# Nanobody variants against a bacterial NADH-dependent dehydrogenase

The nanobody covers a surface of the target, a bacterial NADH-dependent dehydrogenase, formed mainly by β-strands and their adjoining loops. The structures and binding effects described here may be plausible, but all are computed rather than measured.

Target sequence: MPVQDVVWDTIAANSSSDWFIHGYSDTEAVVFSIVVFPGTGEGVPYPEAHATLTQGESFQHVDGTQAYKIYIQNNAPFNSCDVHVLAIVESL

Starting nanobody sequence: QVQLVESGGGLVQPGGSLRLSCAASGFSPGIFSRYMLGWFRQAPGQGLEAVAAISGFDGSTYYADSVKGRFTISRDNSKNTLYLQMNSLRAEDTAVYYCAATGSSNFLYPRDYKYWGQGTLVTVSS

Structure prediction before any mutation:
């Protein structure tokens, strides 16, 4: 099951981010997951790494490939988080 | 707050050279090096055109056919800076040049980019 690195992001405390991810064929099943790290250099003691990933939409991109809209919420109230989004891709 | 600031634009004669710089700030340490970086341009009355891009993953570069062999994209991750060396400039290179950054592995289209600079004007005129 191939795993692809698709996004790096830094999200401010208690804030959200969203991304369009495209380039998949109509014969591929795609699932997204995240790895979350506390944002370094924020100066907050004991920073949390706490984020939620939501996959909201699927649609066809102008390049003819399948595209997905994903949303990431940083749930840490006082520090930023660095997020690494991975795609798990399976050919149908 | 991620910010991108372009510099180095100006007036130059055809056949001349300019080097554009884009200074990035607001990234967590080590994150800039992961980002895909690009240069886009917009000539008067025209849409936005991709000029060049450079991957943070493996350093791979992309160039529009109209600039291949004349323009070189590069980056310095220790200074959080992106560059565009423009040689053999032509009147059709006249445009506002924008640097842009994305954490996405998709980086060929303007919609792929999350952070944008304010632009720097390049005028190529005799």
């Amino acid at each position: 099951m191939p795993v692809q690195d698709v996004v790096w992001d830094t999200i401010a405390a208690n804030s959200s981010s969203d991304w369009f991810i495209h380039g998949y064929s109509d014969t591929e099943a795609v699932v997204f997951s995240i790895v979350v790290f506390p944002g370094t250099g924020e100066g907050v003691p004991y920073p949390e790494a706490h984020a939620t990933l939501t996959q909201g939409e699927s649609f066809q991109h102008v390049d003819g490939t399948q595209a997905y809209k994903i949303y990431i919420q940083n749930n840490a109230p006082f520090n930023s988080c660095d997020v690494h989004v991975l795609a798990i891709v399976e050919s149908l | 707050q991620v910010q991108l600031v372009e510099s180095g634009g100006g007036l130059v004669q055809p056949g001349g050279s300019l080097r554009l710089s884009c200074a990035a700030s607001g990234f967590s340490p080590g994150i800039f090096s992961r980002y895909m970086l690009g240069w886009f341009r917009q000539a008067p009355g025209q849409g936005l055109e991709a000029v060049a891009a450079i991957s943070g993953f493996d350093g791979s570069t992309y160039y529009a056919d109209s600039v291949k062999g004349r323009f070189t994209i590069s980056r310095d991750n220790s200074k959080n800076t992106l560059y565009l060396q423009m040689n053999s400039l032509r009147a059709e290179d006249t445009a506002v040049y924008y640097c842009a950054a994305t954490g996405s592995s998709n980086f060929l289209y303007p919609r792929d980019y999350k952070y944008w600079g304010q632009g720097t004007l390049v005028t190529v005129s005799s």

Numbering is sequential along each chain and follows no antibody scheme. All mutations are in the nanobody. Each variant is made from and compared with the working design, initially the starting sequence.

1. Y35F, N106S and D112L change three hydrogen-bonding residues: Y35 in CDR1 bonds to the backbone of target W8, while N106 and D112 in CDR3 bond to target H22. Predicted binding is reduced, and the nanobody cannot be placed reliably. Lost hydrogen bonds are a plausible cause, but the three effects cannot be separated.

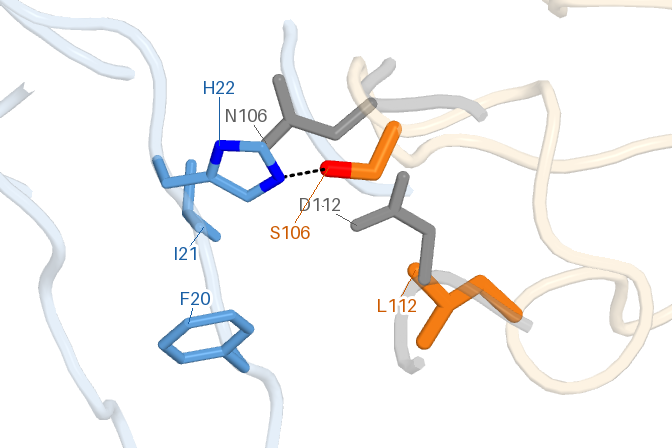
D112L and N106S near target F20, I21 and H22, with old side chains in gray, new ones in orange and target residues in blue. Dashes in these pictures mark polar contacts in a single prediction; the text goes by what most predictions agree on, which may be fewer bonds.

2. N106V replaces the amide that lies against target H22 and bonds to its backbone. Predicted affinity decreases. No dependable binding geometry emerges, but valine's side chain cannot form that bond, which may explain the loss.

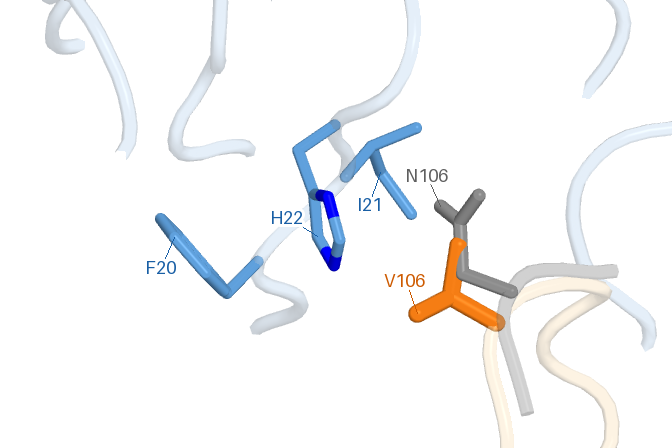
N106V beside target F20, I21 and H22.

3. S104R changes a CDR3 serine that rests against target W19. Computed binding goes down, and the arrangement of the complex is uncertain. A long, charged side chain may not fit the space that serine occupies.

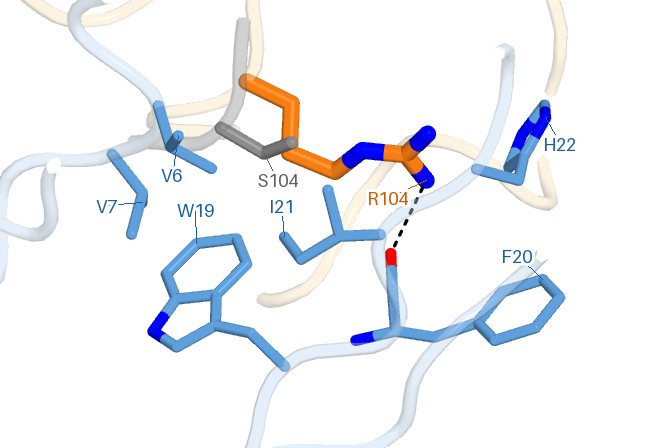
S104R with target V6, V7 and W19 to H22.

4. D112M substitutes methionine for the aspartate that touches and hydrogen-bonds to target H22. The mutation is expected to hurt. Its contacts are unresolved, although methionine is probably a poor substitute for a carboxylate as histidine's partner.

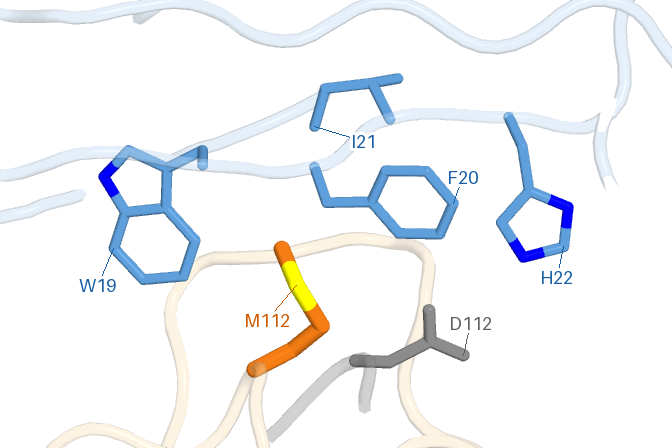
D112M near target W19 to H22.

5. N106T puts a hydroxyl-bearing residue in place of the asparagine bonded to the backbone of target H22. Predicted affinity is lower, with no well-defined complex. Polarity alone seems insufficient, perhaps because the shorter, branched threonine cannot reach the same partner.

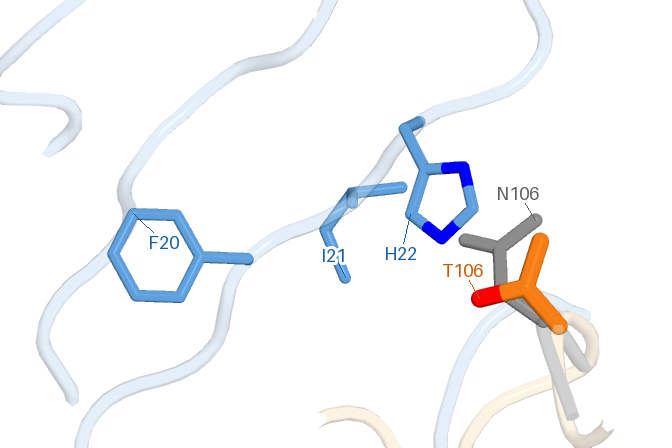
N106T alongside target F20, I21 and H22.

6. K114Y replaces a CDR3 lysine that hydrogen-bonds to target S17 and lies along target W19. Predicted binding is reduced, and the tyrosine's contacts cannot be assigned. A rigid ring may be unable to serve both partners as flexible lysine does.

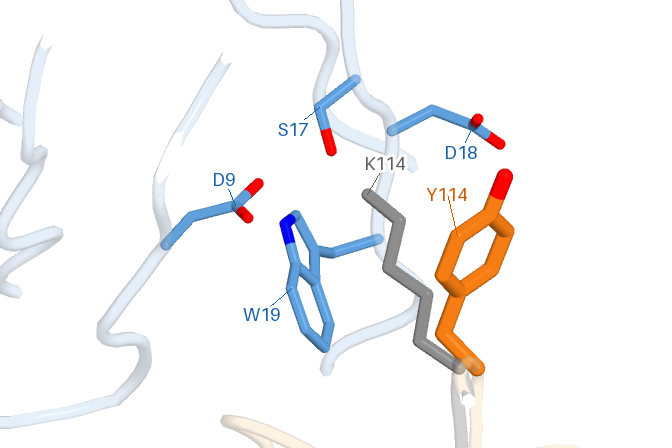
K114Y, superimposed on the working design's pose, near target S17, D18 and W19.

7. I31T, R34V and G103W all surround target W8. In CDR1, I31 touches target W8 and D82, and R34 touches target W8; in CDR3, G103 forms a backbone-to-backbone hydrogen bond with that tryptophan. Computed binding goes down, leaving no trustworthy pose. Crowding at 103 and reduced CDR1 contact could both contribute.

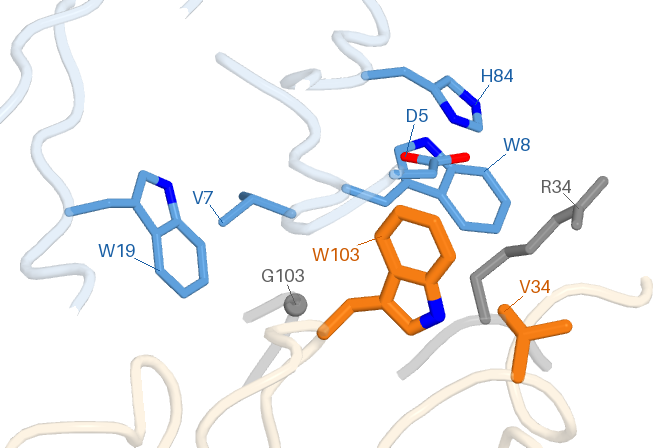
G103W and R34V among target V7, W8 and W19.

8. I31Q, G103I and N106S alter two neighbours of target W8 and the asparagine bonded to target H22. Predicted affinity decreases, and the binding mode is unclear. Added bulk at 103 or shorter reach at 106 may be responsible, though no mutation is isolated here.

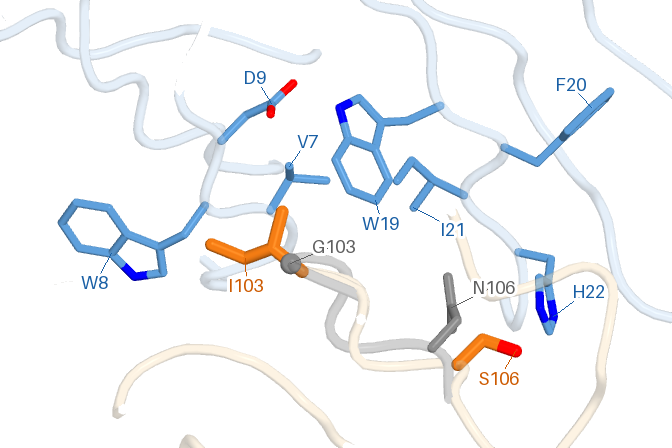
G103I and N106S, overlaid on the working design's pose, with target W8, W19 and H22.

9. P29T, R34F and G103V change a CDR1 proline that grazes target T40 and two residues that contact target W8. The combination is expected to hurt. Without a reliable structure the cause remains open, although this variant also gives position 103 a side chain.

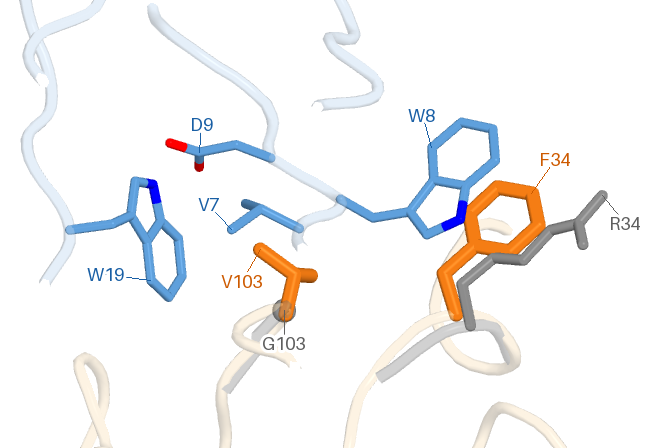
R34F and G103V, placed on the working design's pose, near target V7, W8, D9 and W19.

10. D112T exchanges the aspartate bonded to target H22 for a neutral polar residue. Predicted affinity is lower, and the nanobody's placement is doubtful. Taken with D112M, this suggests that the carboxylate's charge or geometry matters.

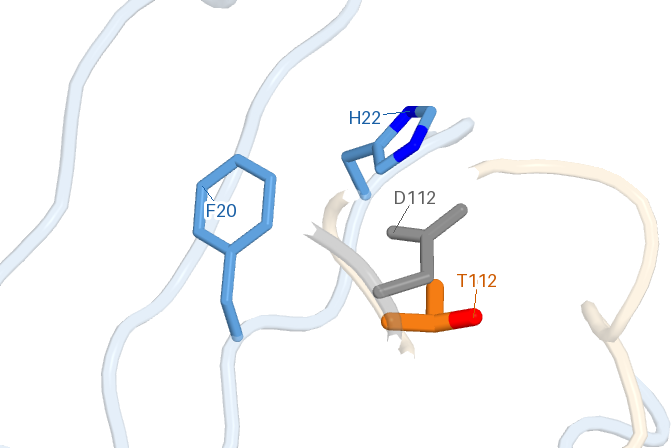
D112T beside target F20 and H22.

11. G103A adds a methyl group to the residue whose backbone pairs with target W8. Computed binding goes down, with no settled geometry. This position may need glycine's small size or backbone freedom, which also fits the variants carrying tryptophan, isoleucine or valine there.

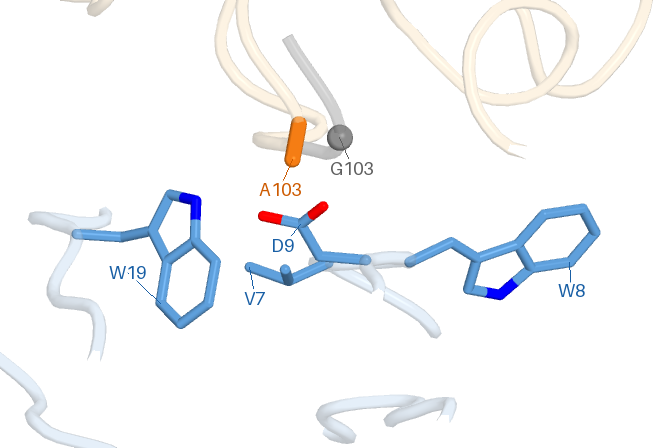
G103A with target V7, W8, D9 and W19.

12. I31M, still made on the starting sequence, replaces the branched side chain touching target W8 and D82. Predicted binding is improved, and this becomes the working design. M31 holds no consistent target contact, while nanobody Y115 now meets target D9 and nanobody D112 loses its packing against target H22. The contacts do not directly explain the gain; the loops may settle differently.

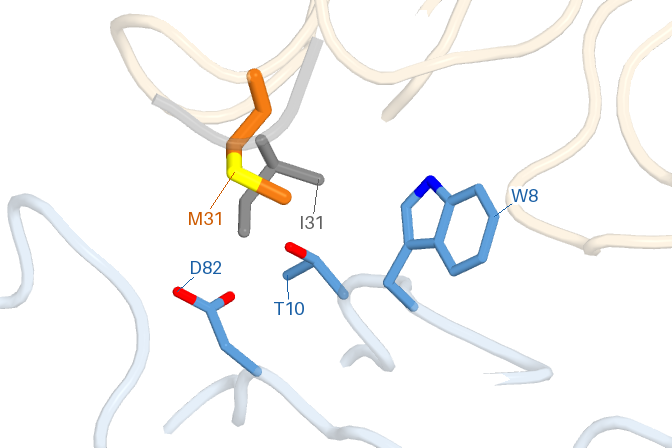
I31M near target W8, T10 and D82.

13. Y35R, N106L and R111F replace a tyrosine now bonded to target D9, the asparagine bonded to target H22, and a CDR3 arginine lying against target F20. Predicted affinity decreases sharply, and no credible pose results. Losing the amide at 106 probably contributes, given N106V and N106T, but the other mutations may add to the loss.

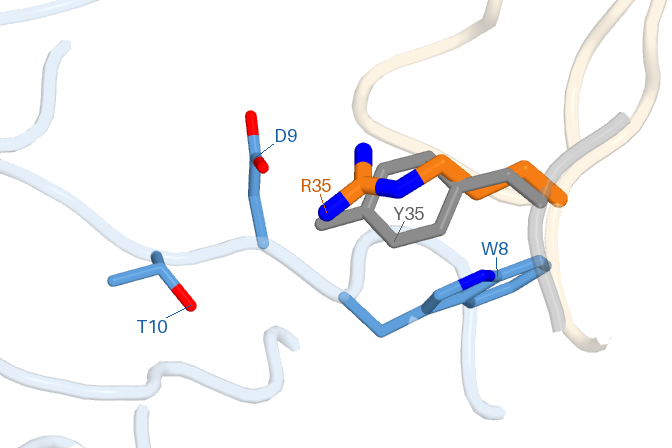
Y35R, superimposed on the working design's pose, near target W8, D9 and T10.

14. S28R, Y35H and S105I span CDR1 and CDR3. S28 only brushes target T10, T40 and D82, Y35 bonds to target D9, and S105 pairs with the backbone of target V6 and touches target W8. Predicted affinity increases, and all three mutations are carried forward. R28 forms salt bridges with target E42 and D82 and leans on target T10. I105 keeps the backbone bond and reaches target Q4, while H35 makes only faint contact. Charge pairing is an attractive explanation, but no mutation can be credited alone.

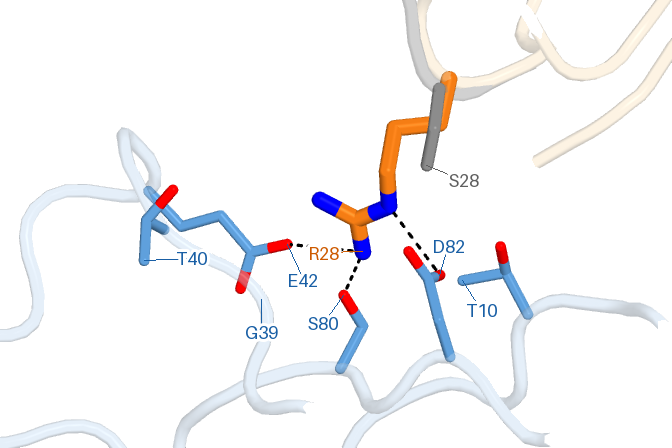
S28R with target T10, T40, E42 and D82.

15. R28S, N106R and Y115F change the arginine paired with target E42 and D82, the asparagine at target H22, and a CDR3 tyrosine bonded to target D9. Computed binding goes down steeply. S28 hydrogen-bonds to target D82 without the salt bridges, F115 has no lasting target contact, and R106 retains the bond to the backbone of target H22. Weaker engagement of the target's acidic residues is a likely contributor.

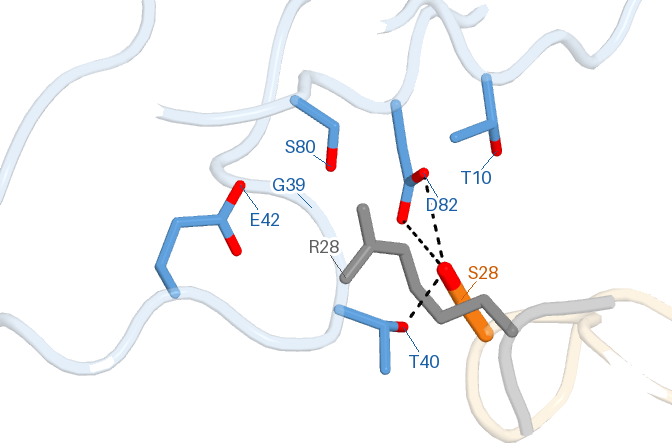
R28S near target T10, T40, E42 and D82.

16. I105P replaces the residue that touches target Q4 and V6 and pairs with the latter's backbone. Predicted binding is greatly reduced. P105 sits against target V6 and I21, but the backbone bond disappears, as does the contact between nanobody Y109 and target V62. Proline lacks an amide hydrogen and constrains the chain, which probably disrupts pairing with the target strand.

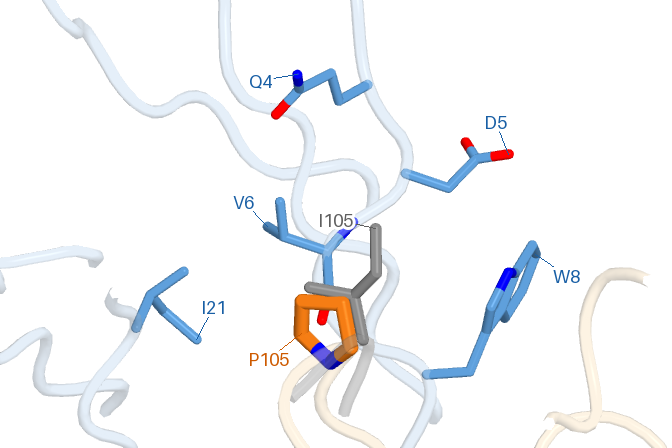
I105P among target Q4, V6, W8 and I21.

17. M36S shortens a CDR1 residue that rests against target W8. Predicted affinity is higher, and the mutation joins the working design. S36 has no persistent target contact, but nanobody F57 in CDR2 gains contacts with target D5, V6 and V7, while nanobody D112 gives up packing it had regained against target H22. Removing bulk may let CDR2 approach the strand more closely.

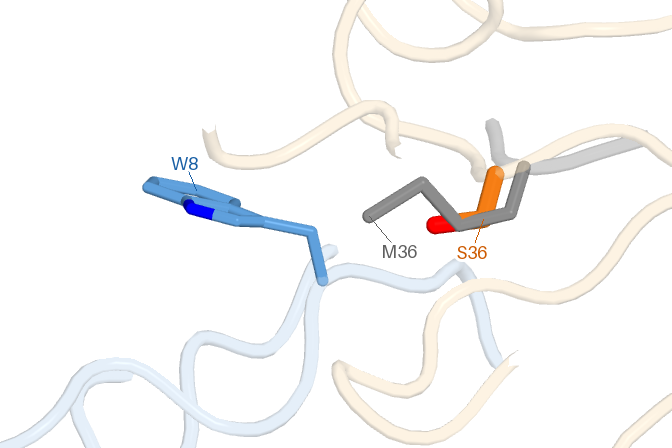
M36S beside target W8.

18. R28F, H35R and N106R alter three polar contacts. R28 pairs with target E42 and D82 and bonds to the backbone of target T40, H35 now bonds to target D9, and N106 bonds to target H22. Predicted affinity is much lower. F28 retains only contact with target T10, R35 scarcely reaches target W8 and D9, and R106 preserves its backbone partner. Lost polar contacts in CDR1 may explain the drop, although a cost from N106R, shared with variant 15, cannot be excluded.

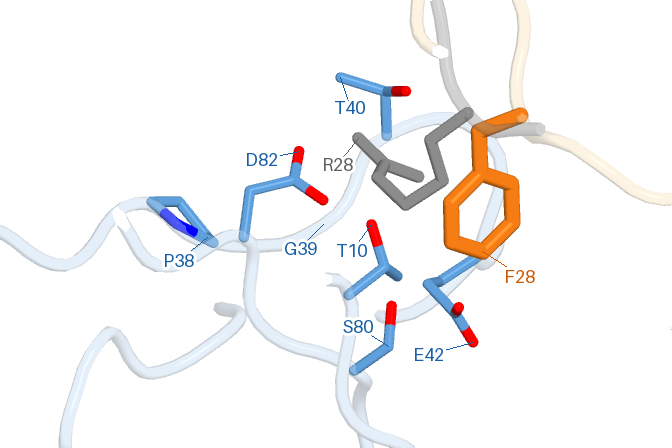
R28F with target T10, T40, E42 and D82.

The best design overall is variant 17, which carries S28R, I31M, Y35H, M36S and S105I. Its predicted binding is greatly improved over the start, and its interface is modelled with confidence.

Final nanobody sequence: QVQLVESGGGLVQPGGSLRLSCAASGFRPGMFSRHSLGWFRQAPGQGLEAVAAISGFDGSTYYADSVKGRFTISRDNSKNTLYLQMNSLRAEDTAVYYCAATGSINFLYPRDYKYWGQGTLVTVSS

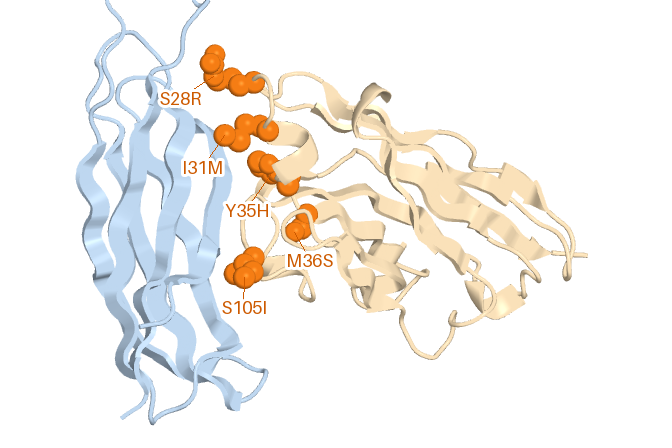
The whole final complex, with the target in pale blue, the nanobody in pale orange and side chains that differ from the start as orange spheres.

The predictions favor a binder whose CDR3 backbone pairs with target V6 and W8, using glycine at 103 and a residue with a free backbone NH, such as isoleucine, at 105. Nanobody M31, R34 and F57 gather around target W8, and a small serine is preferred to methionine at 36. The target's acidic residues appear to suit charged or hydrogen-bond-donating partners: nanobody R28 for target E42 and D82, and nanobody H35 and Y115 for target D9. The evidence for these three positions comes only from combined mutations.

Along target S17 to H22, the predictions favor keeping the nanobody's amide at 106, carboxylate at 112 and lysine at 114, with its Y109 and R111 supplying further packing. They argue against adding a side chain at 103, and against arginine at 104, proline at 105, valine or threonine at 106, neutral replacements at 112 and tyrosine at 114.